User: A glutamate on a helix of HupH, a hydrogenase expression protein from Pseudomonadota, faces several side chains of this nanobody.

Target: MVKLRIISPHYTEESTEVEDLKTYIRLFKKDGLDISHTAIETGPASIECELDQALATPGTIREVARAANEGIDVAVVACFGDPGVAASREVVRIPVLGPGQTSMYVASLLGHKFSVVTVVETVRPLIENLARQAAIIDKLASIRVINIPVMELGADVAVLNDALAREAAAAVREDHADAIVLGCTGFLGSAEAVTAKLASQDIRVPVIDPLPATIAIARALSELGLTHGPHAYRCDPDKPTRGYDTLIDTLRR

Starting binder: QVQLQESGGGLVQAGGSLRLSCAASGSNKKIRFAGWYRQAPGKEREQVAGIMRFGFTEYADSVKGRFTISRDNDTVYLQMNSLKPEDTAVYYCAALFGDPEDWIWLKFYWGQGTQVTVSS

This is the structural model for those sequences.
Amino acid sequence: MVKLRIISPHYTEESTEVEDLKTYIRLFKKDGLDISHTAIETGPASIECELDQALATPGTIREVARAANEGIDVAVVACFGDPGVAASREVVRIPVLGPGQTSMYVASLLGHKFSVVTVVETVRPLIENLARQAAIIDKLASIRVINIPVMELGADVAVLNDALAREAAAAVREDHADAIVLGCTGFLGSAEAVTAKLASQDIRVPVIDPLPATIAIARALSELGLTHGPHAYRCDPDKPTRGYDTLIDTLRR
Amino acid sequence: QVQLQESGGGLVQAGGSLRLSCAASGSNKKIRFAGWYRQAPGKEREQVAGIMRFGFTEYADSVKGRFTISRDNDTVYLQMNSLKPEDTAVYYCAALFGDPEDWIWLKFYWGQGTQVTVSS
Repeated sequence: MVKLRIISPHYTEESTEVEDLKTYIRLFKKDGLDISHTAIETGPASIECELDQALATPGTIREVARAANEGIDVAVVACFGDPGVAASREVVRIPVLGPGQTSMYVASLLGHKFSVVTVVETVRPLIENLARQAAIIDKLASIRVINIPVMELGADVAVLNDALAREAAAAVREDHADAIVLGCTGFLGSAEAVTAKLASQDIRVPVIDPLPATIAIARALSELGLTHGPHAYRCDPDKPTRGYDTLIDTLRR
Repeated sequence: QVQLQESGGGLVQAGGSLRLSCAASGSNKKIRFAGWYRQAPGKEREQVAGIMRFGFTEYADSVKGRFTISRDNDTVYLQMNSLKPEDTAVYYCAALFGDPEDWIWLKFYWGQGTQVTVSS
């Protein structure tokens, strides 16, 4: 039994994104996989810019540490920006994955070039920086935006899927993408509709739903007994820190 | 040879209901996405409803609250309630077949269509 924790790096639990995630967890039952979910207690309502990313990071690290303390086998941070993922690897020994890096690596296995379709322009620098940090920027054909804010994604699913398909088609036709990554975990459940809309236009490329793809890889790492290398992912546990007592207490057990 | 066969069309008075069915045959692959589309004379074909794996659905604005898409294994349904004369069209089902791990072999197929006529 692989115990997997999904961590929402925003405090809003009443959003359509979180409801879709909870629905997905209830419907996604497989032998040997036990999925649980939590959200950070303090931080932003949603992540759409660098400031939001920074504010989400301390709470995300805390929830990863809690997961490890509770005997969770692998943690997944449910945000394409991967907030706190690398830092969390320094404080736990379980695998910690984010859908941004993971889904882009998956895309790089499937296409010569891939494009990311995401929500709004202020997310673009986050995605570019993530691709550079993952050393896969050379396979990124483009980043396209649908101009629908994260908190509004659930208002009309048909409008969302049409916008995603429109930008995905443009990425293939104009930017030469061989694979599409849906660059927000708020797009959960849309990949197959987008794939069908592209197929109706004779466009046949993989469309990657980042969160399901990350869950699959996270499970594989745990089943293989693999985790992050301890030489780069470590931090001095005794270094003094001010103003983060709740976080530090959690890291100390 | 994959075939999609629509049934359940016909003539109905405004305010009435019809249930369309789409039976898939000739494939050992799973339906990844299924949709209902319609085309009125002189109009472009438009998607009216779609259903994804895991039960997520989408609807055109013009049919929200009146139409319901559902599926049972290899059969896809469209329940159409409170029908209006402007719903008159040929209705087509379409489906994308393939297992989740079978991205290269995904196939998108169209049905032959069934006429729905709503009299005023």

How should I read the comparisons?

Advisor: Every structure and binding outcome is computed, and none is measured. Substitutions are always in the binder, and numbering is sequential along each chain, with no antibody scheme.

User: Phe33 in CDR1 rests on target Glu192, Ala193 and Ala196. Glu58 in CDR2 touches target Ala158, hydrogen-bonds to Asn161 and pairs with Lys197. Does p.Phe33Leu/p.Glu58Thr improve the binder?

Advisor: It appears not; predicted binding worsens sharply, and no reliable pose emerges. Losing both an aromatic face and a salt bridge may explain it.

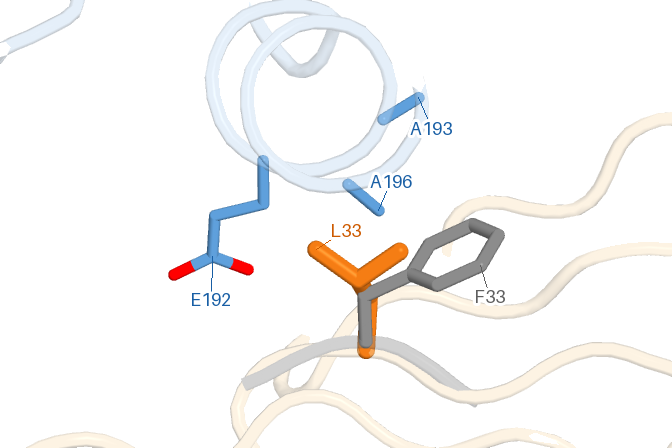
Position 33 carries p.Phe33Leu near target Glu192, Ala193 and Ala196, with old side chains gray, new ones orange and target residues blue. Only one of the repeated predictions is pictured each time, with dashes for its possible hydrogen bonds; the text follows the consensus of the predictions, so the two can differ.

User: Phe56 in CDR2 contacts target Asp20 and Gly189. Is p.Phe56Lys/p.Glu58Ala, which also removes the partner of target Lys197, an improvement or a regression?

Advisor: A large predicted regression, with uncertain placement. Alanine cannot make glutamate's polar bonds, though the new lysine could also be responsible.

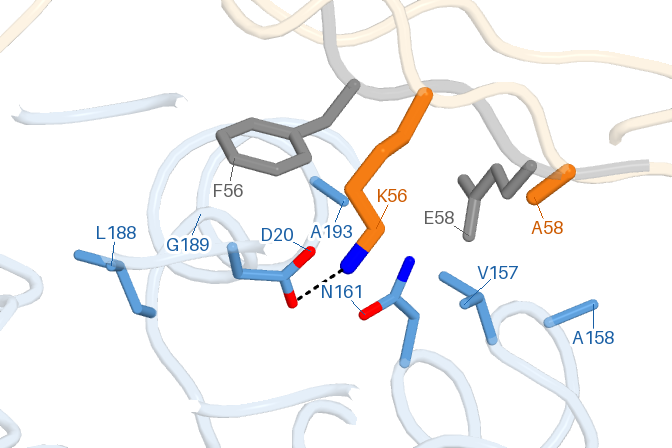
The p.Phe56Lys/p.Glu58Ala pair appears with target Asp20, Asn161 and Gly189.

User: In CDR3, Leu96 touches target Thr195 and Ala196, while Phe108 covers Ala196, Ala199 and Ser200. Does p.Phe33Met/p.Leu96Phe/p.Phe108Ile leave binding better or worse?

Advisor: Much worse in the prediction, without a dependable pose. All three side chains around target Ala196 stay hydrophobic, so shape probably matters.

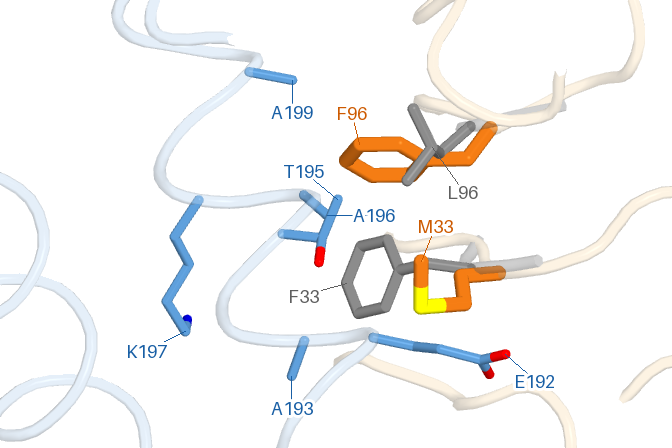
Target Glu192, Thr195 and Ala196 accompany p.Phe33Met/p.Leu96Phe.

User: Arg32 in CDR1 lies against target Glu192. Where does p.Arg32Lys/p.Leu96Thr stand?

Advisor: Far behind the start, as modelled, and its position is unresolved. Lysine keeps the charge but loses arginine's flat tip, and threonine offers the helix less nonpolar surface. Either could hurt.

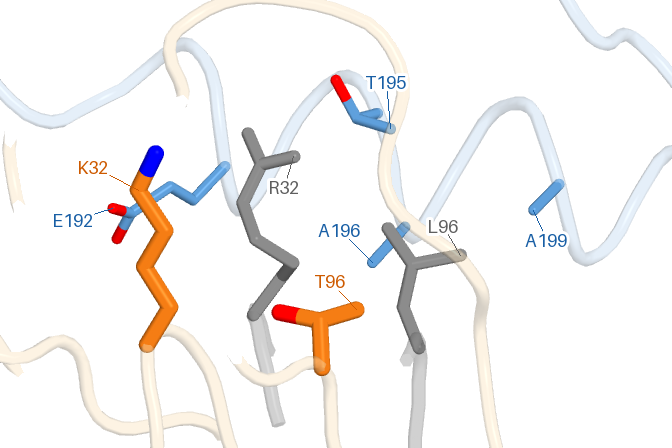
The p.Arg32Lys/p.Leu96Thr pair is drawn with target Glu192, Thr195 and Ala196.

User: Arg53 in CDR2 also touches target Glu192. What is your verdict on p.Arg53Tyr/p.Leu96Arg/p.Phe108Trp?

Advisor: Strongly unfavourable; computed binding drops and the mutant finds no convincing pose. Extra charge and bulk may fit poorly over the target's alanines.

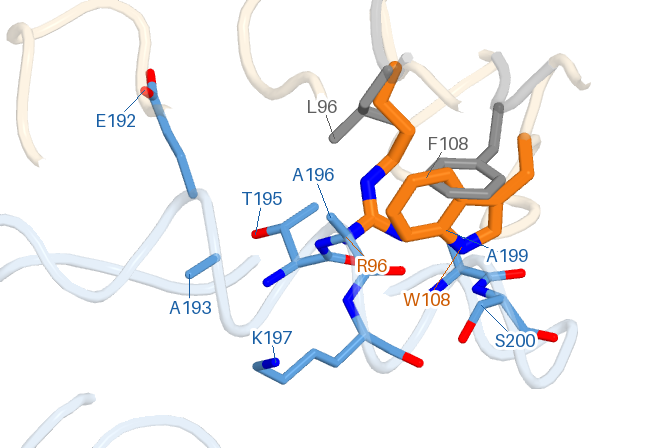
Here p.Leu96Arg/p.Phe108Trp appears beside target Thr195, Ala196 and Ala199.

User: Does p.Arg32Leu/p.Arg53His, replacing both arginines at target Glu192, reduce the hold?

Advisor: Yes, the predicted hold is reduced, and the pose is doubtful. Less positive charge near the glutamate is one possible cause.

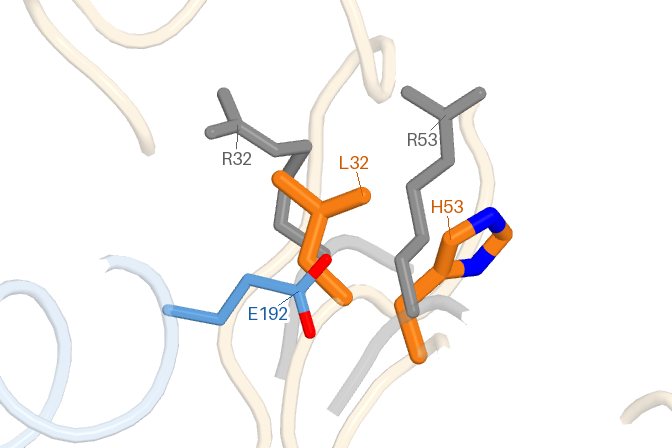
Target Glu192 is shown with p.Arg32Leu/p.Arg53His.

User: Does p.Arg32His/p.Arg53Lys, at the same two contacts, improve the binder?

Advisor: It appears not; modelled binding worsens, again without a trustworthy pose. Lysine's charge is not enough. Every mutant lacking Arg32 has lost ground, but each carries another substitution.

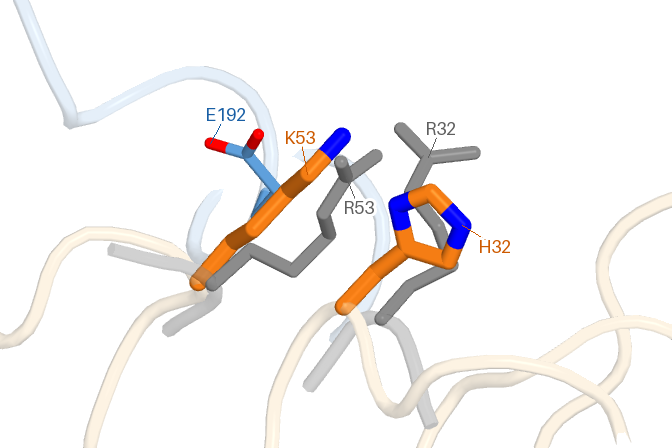
The p.Arg32His/p.Arg53Lys pair is shown at target Glu192.

User: Is p.Phe56Glu/p.Glu58Phe/p.Leu96Arg, altering contacts with target Asp20, Lys197 and Ala196, an improvement or a regression?

Advisor: A predicted regression, with no settled placement. Plausibly, the relocated acid cannot replace the Glu58 salt bridge, and arginine suits the helix less than leucine.

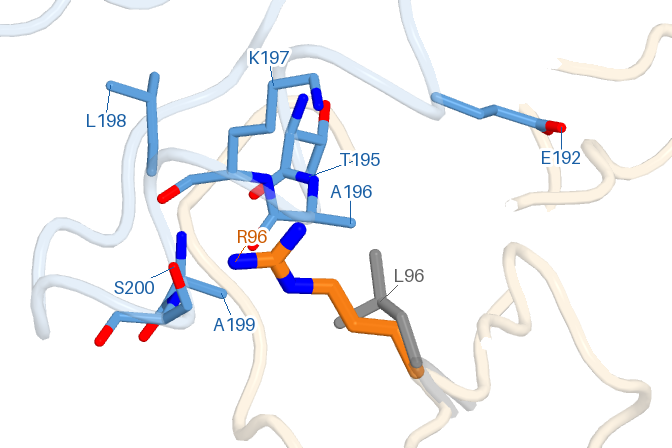
Target Thr195, Ala196 and Ala199 surround p.Leu96Arg.

User: Phe54 in CDR2 touches target Tyr24. Does p.Phe33Tyr/p.Arg53Ser/p.Phe54Ser, which also changes two contacts with target Glu192, leave binding better or worse?

Advisor: Much better, by prediction. This becomes the best design so far, and all three substitutions carry forward. Tyr33 keeps phenylalanine's contacts, Ser53 hydrogen-bonds to target Glu192 through backbone and side chain, and Ser54 has no lasting partner.

The pose shifts: binder Tyr37 reaches target Ser200, Leu96 reaches Glu192, and Glu58 nears the like-charged Asp162. Binder Met52 leaves target Glu192 and Ala193, and Phe56 leaves Asp20. Smaller side chains may let CDR2 settle around the glutamate, but no substitution earns sole credit.

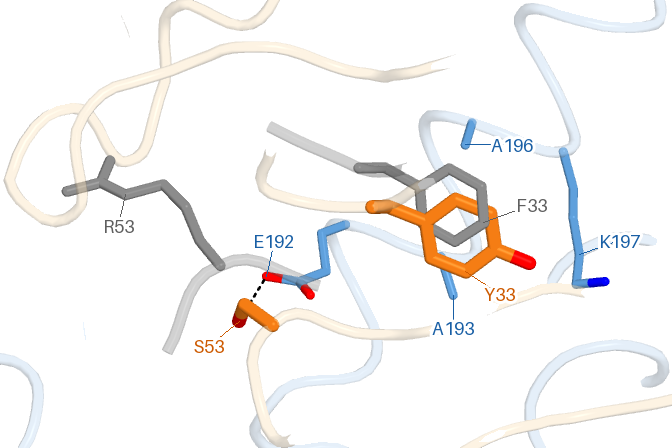
Target Glu192, Ala193 and Ala196 are drawn with p.Phe33Tyr/p.Arg53Ser.

User: Glu101 in CDR3 touches target Lys30, while Tyr33 and Glu58 remain on the helix bearing target Lys197. Where does p.Tyr33Arg/p.Glu58Asp/p.Glu101Asp stand?

Advisor: Far behind the best design so far in predicted binding, with no credible pose. Arginine puts charge over alanines, and the shorter acids may not reach their partners.

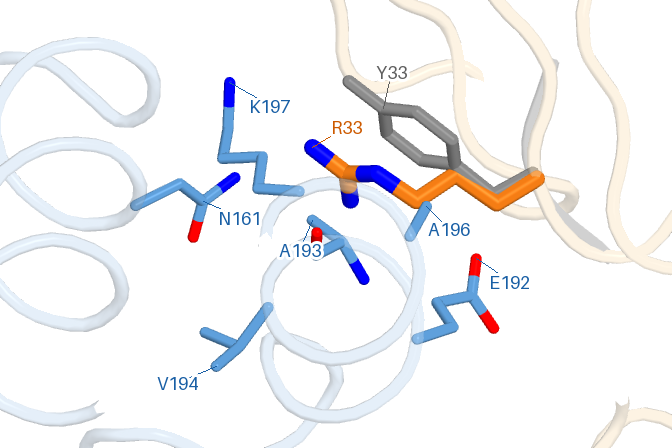
The p.Tyr33Arg substitution appears near target Glu192, Ala196 and Lys197.

User: Thr57 in CDR2 has no regular contact. What is your verdict on p.Tyr33Ile/p.Thr57Ile/p.Glu101Asn?

Advisor: Strongly unfavourable in the model, and the pose is unreliable. Branched isoleucine may not cover the helix as Tyr33 does, though the charge lost near target Lys30 could contribute.

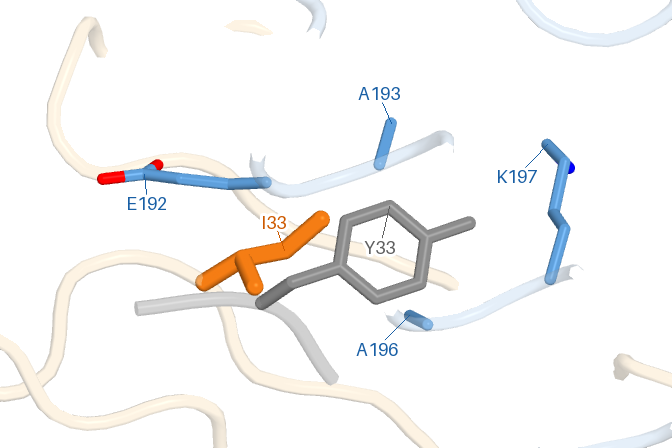
Target Glu192, Ala193 and Ala196 are shown beside p.Tyr33Ile.

User: Ser53 hydrogen-bonds to target Glu192, and Pro100 in CDR3 grazes target Leu27 and Phe28. Does p.Ser53Arg/p.Pro100Leu reduce the hold?

Advisor: Yes, the predicted hold falls greatly. Arg53 forms a salt bridge with target Glu192 in place of serine's hydrogen bonds, and Leu100 has no persistent contact. Binder Tyr37 loses target Ser200, Phe56 regains Asp20, and Asp61 approaches the like-charged Asp156. This partial return to the starting contacts suggests serine seats the binder better, although losing proline may also disturb CDR3.

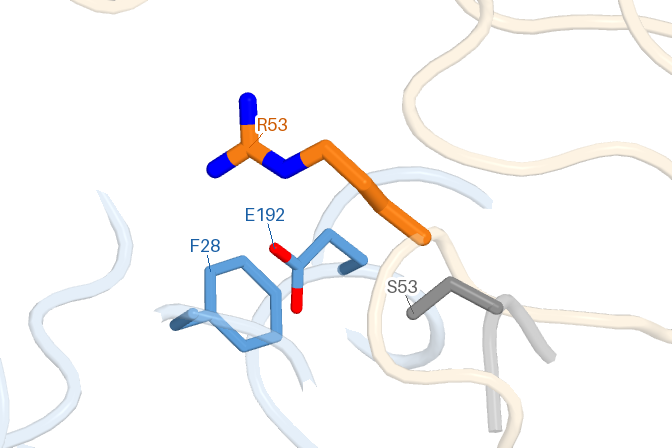
The p.Ser53Arg substitution is drawn with target Phe28 and Glu192.

User: Phe56 now rests on target Val157, and Trp103 in CDR3 on target Phe28, Pro212 and Ala216. Does p.Phe56Ile/p.Trp103Arg improve the binder?

Advisor: It appears so; predicted binding improves, and both substitutions join the best design so far. Ile56 keeps target Val157, Arg103 has no stable contact, and binder Glu58 is no longer close to target Asp162. Easing that repulsion may help, but the contacts do not explain why tryptophan's packing is dispensable.

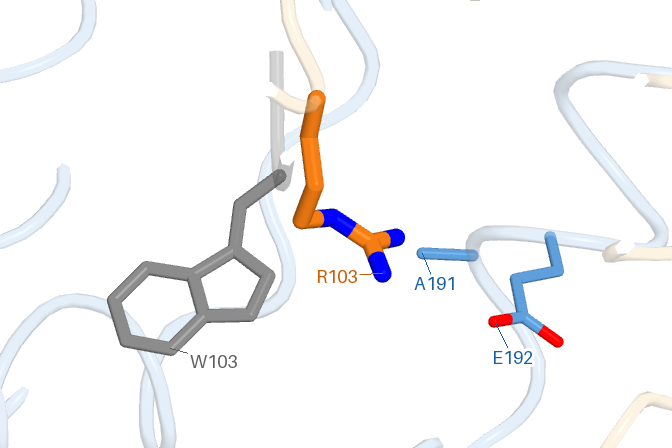
Target Ala191 and Glu192 appear with p.Trp103Arg.

User: Thr57 now brushes target Val157, while Arg103 is free. Is p.Thr57Val/p.Arg103Val an improvement or a regression?

Advisor: Neither; it is predicted to perform about on par and is not kept. Val57 loses the contact, Val103 skims target Pro212, and binder Trp105 gains target Pro206. These contacts seem peripheral.

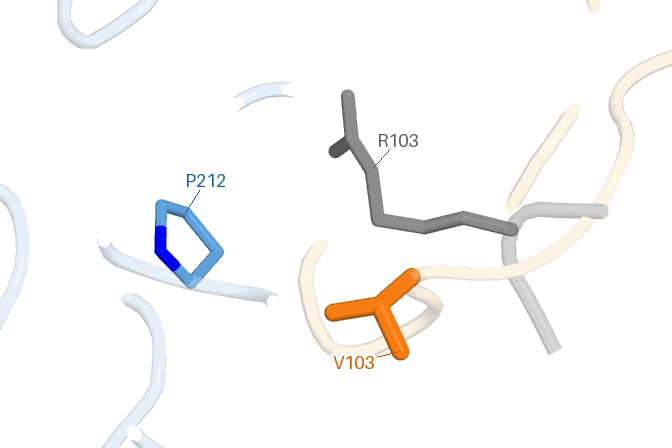
The p.Arg103Val substitution is shown beside target Pro212.

User: Tyr33 covers target Glu192, Ala193 and Ala196, while Phe97 in CDR3 has no consistent partner. Does p.Tyr33Phe/p.Phe97Val leave binding better or worse?

Advisor: Worse, as computed. Phe33 touches the same residues and Val97 remains unengaged, but binder Leu96 loses target Glu192. The hydroxyl may matter, or Phe97 may brace the loop; this mutant cannot separate them.

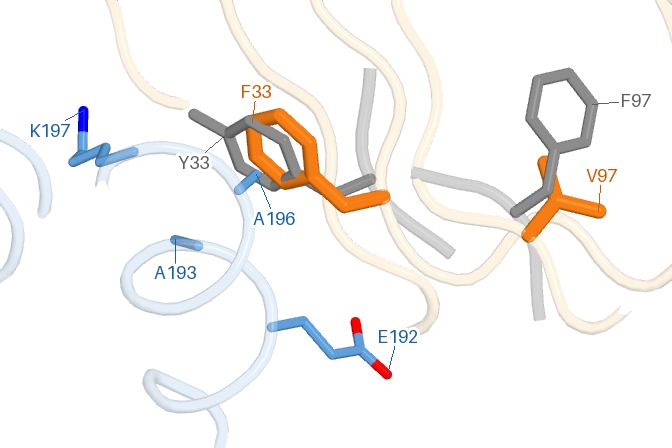
Target Glu192, Ala193 and Ala196 accompany p.Tyr33Phe/p.Phe97Val.

User: Which design comes out best overall?

Advisor: It is p.Phe33Tyr/p.Arg53Ser/p.Phe54Ser/p.Phe56Ile/p.Trp103Arg, predicted to bind far better than the start, with a confidently modelled interface.

Its sequence: QVQLQESGGGLVQAGGSLRLSCAASGSNKKIRYAGWYRQAPGKEREQVAGIMSSGITEYADSVKGRFTISRDNDTVYLQMNSLKPEDTAVYYCAALFGDPEDRIWLKFYWGQGTQVTVSS

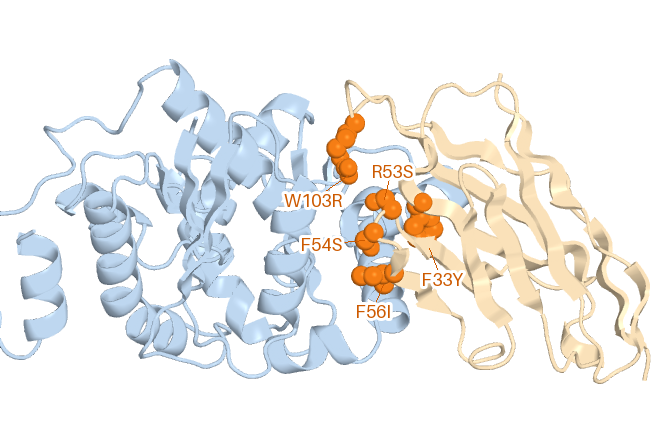
The final complex shows the target in pale blue, the binder in pale orange and changed side chains as orange spheres.

User: What does this target want from a binder?

Advisor: The predictions favor surrounding target Glu192 with a salt bridge from binder Arg32 and hydrogen bonds from a small Ser53. The alanine-rich helix beyond it suits aromatic and nonpolar cover from binder Tyr33, Leu96 and Phe108, with Tyr37 and Trp110 at target Ser200. Binder Met52 and Ile56 supply nonpolar contact with target Val157.

They also favor a full-length acid at binder position 58, reaching target Asn161 and Lys197. Binder Gln47 hydrogen-bonds to that lysine, and Lys64 pairs with target Asp156, although binder Asp61 remains close to that acid.

Avoid nonaromatic residues at 33, bulk at 53, and replacing Arg32, Glu58, Leu96 or Phe108. Since every mutant combines substitutions, these preferences remain inferences.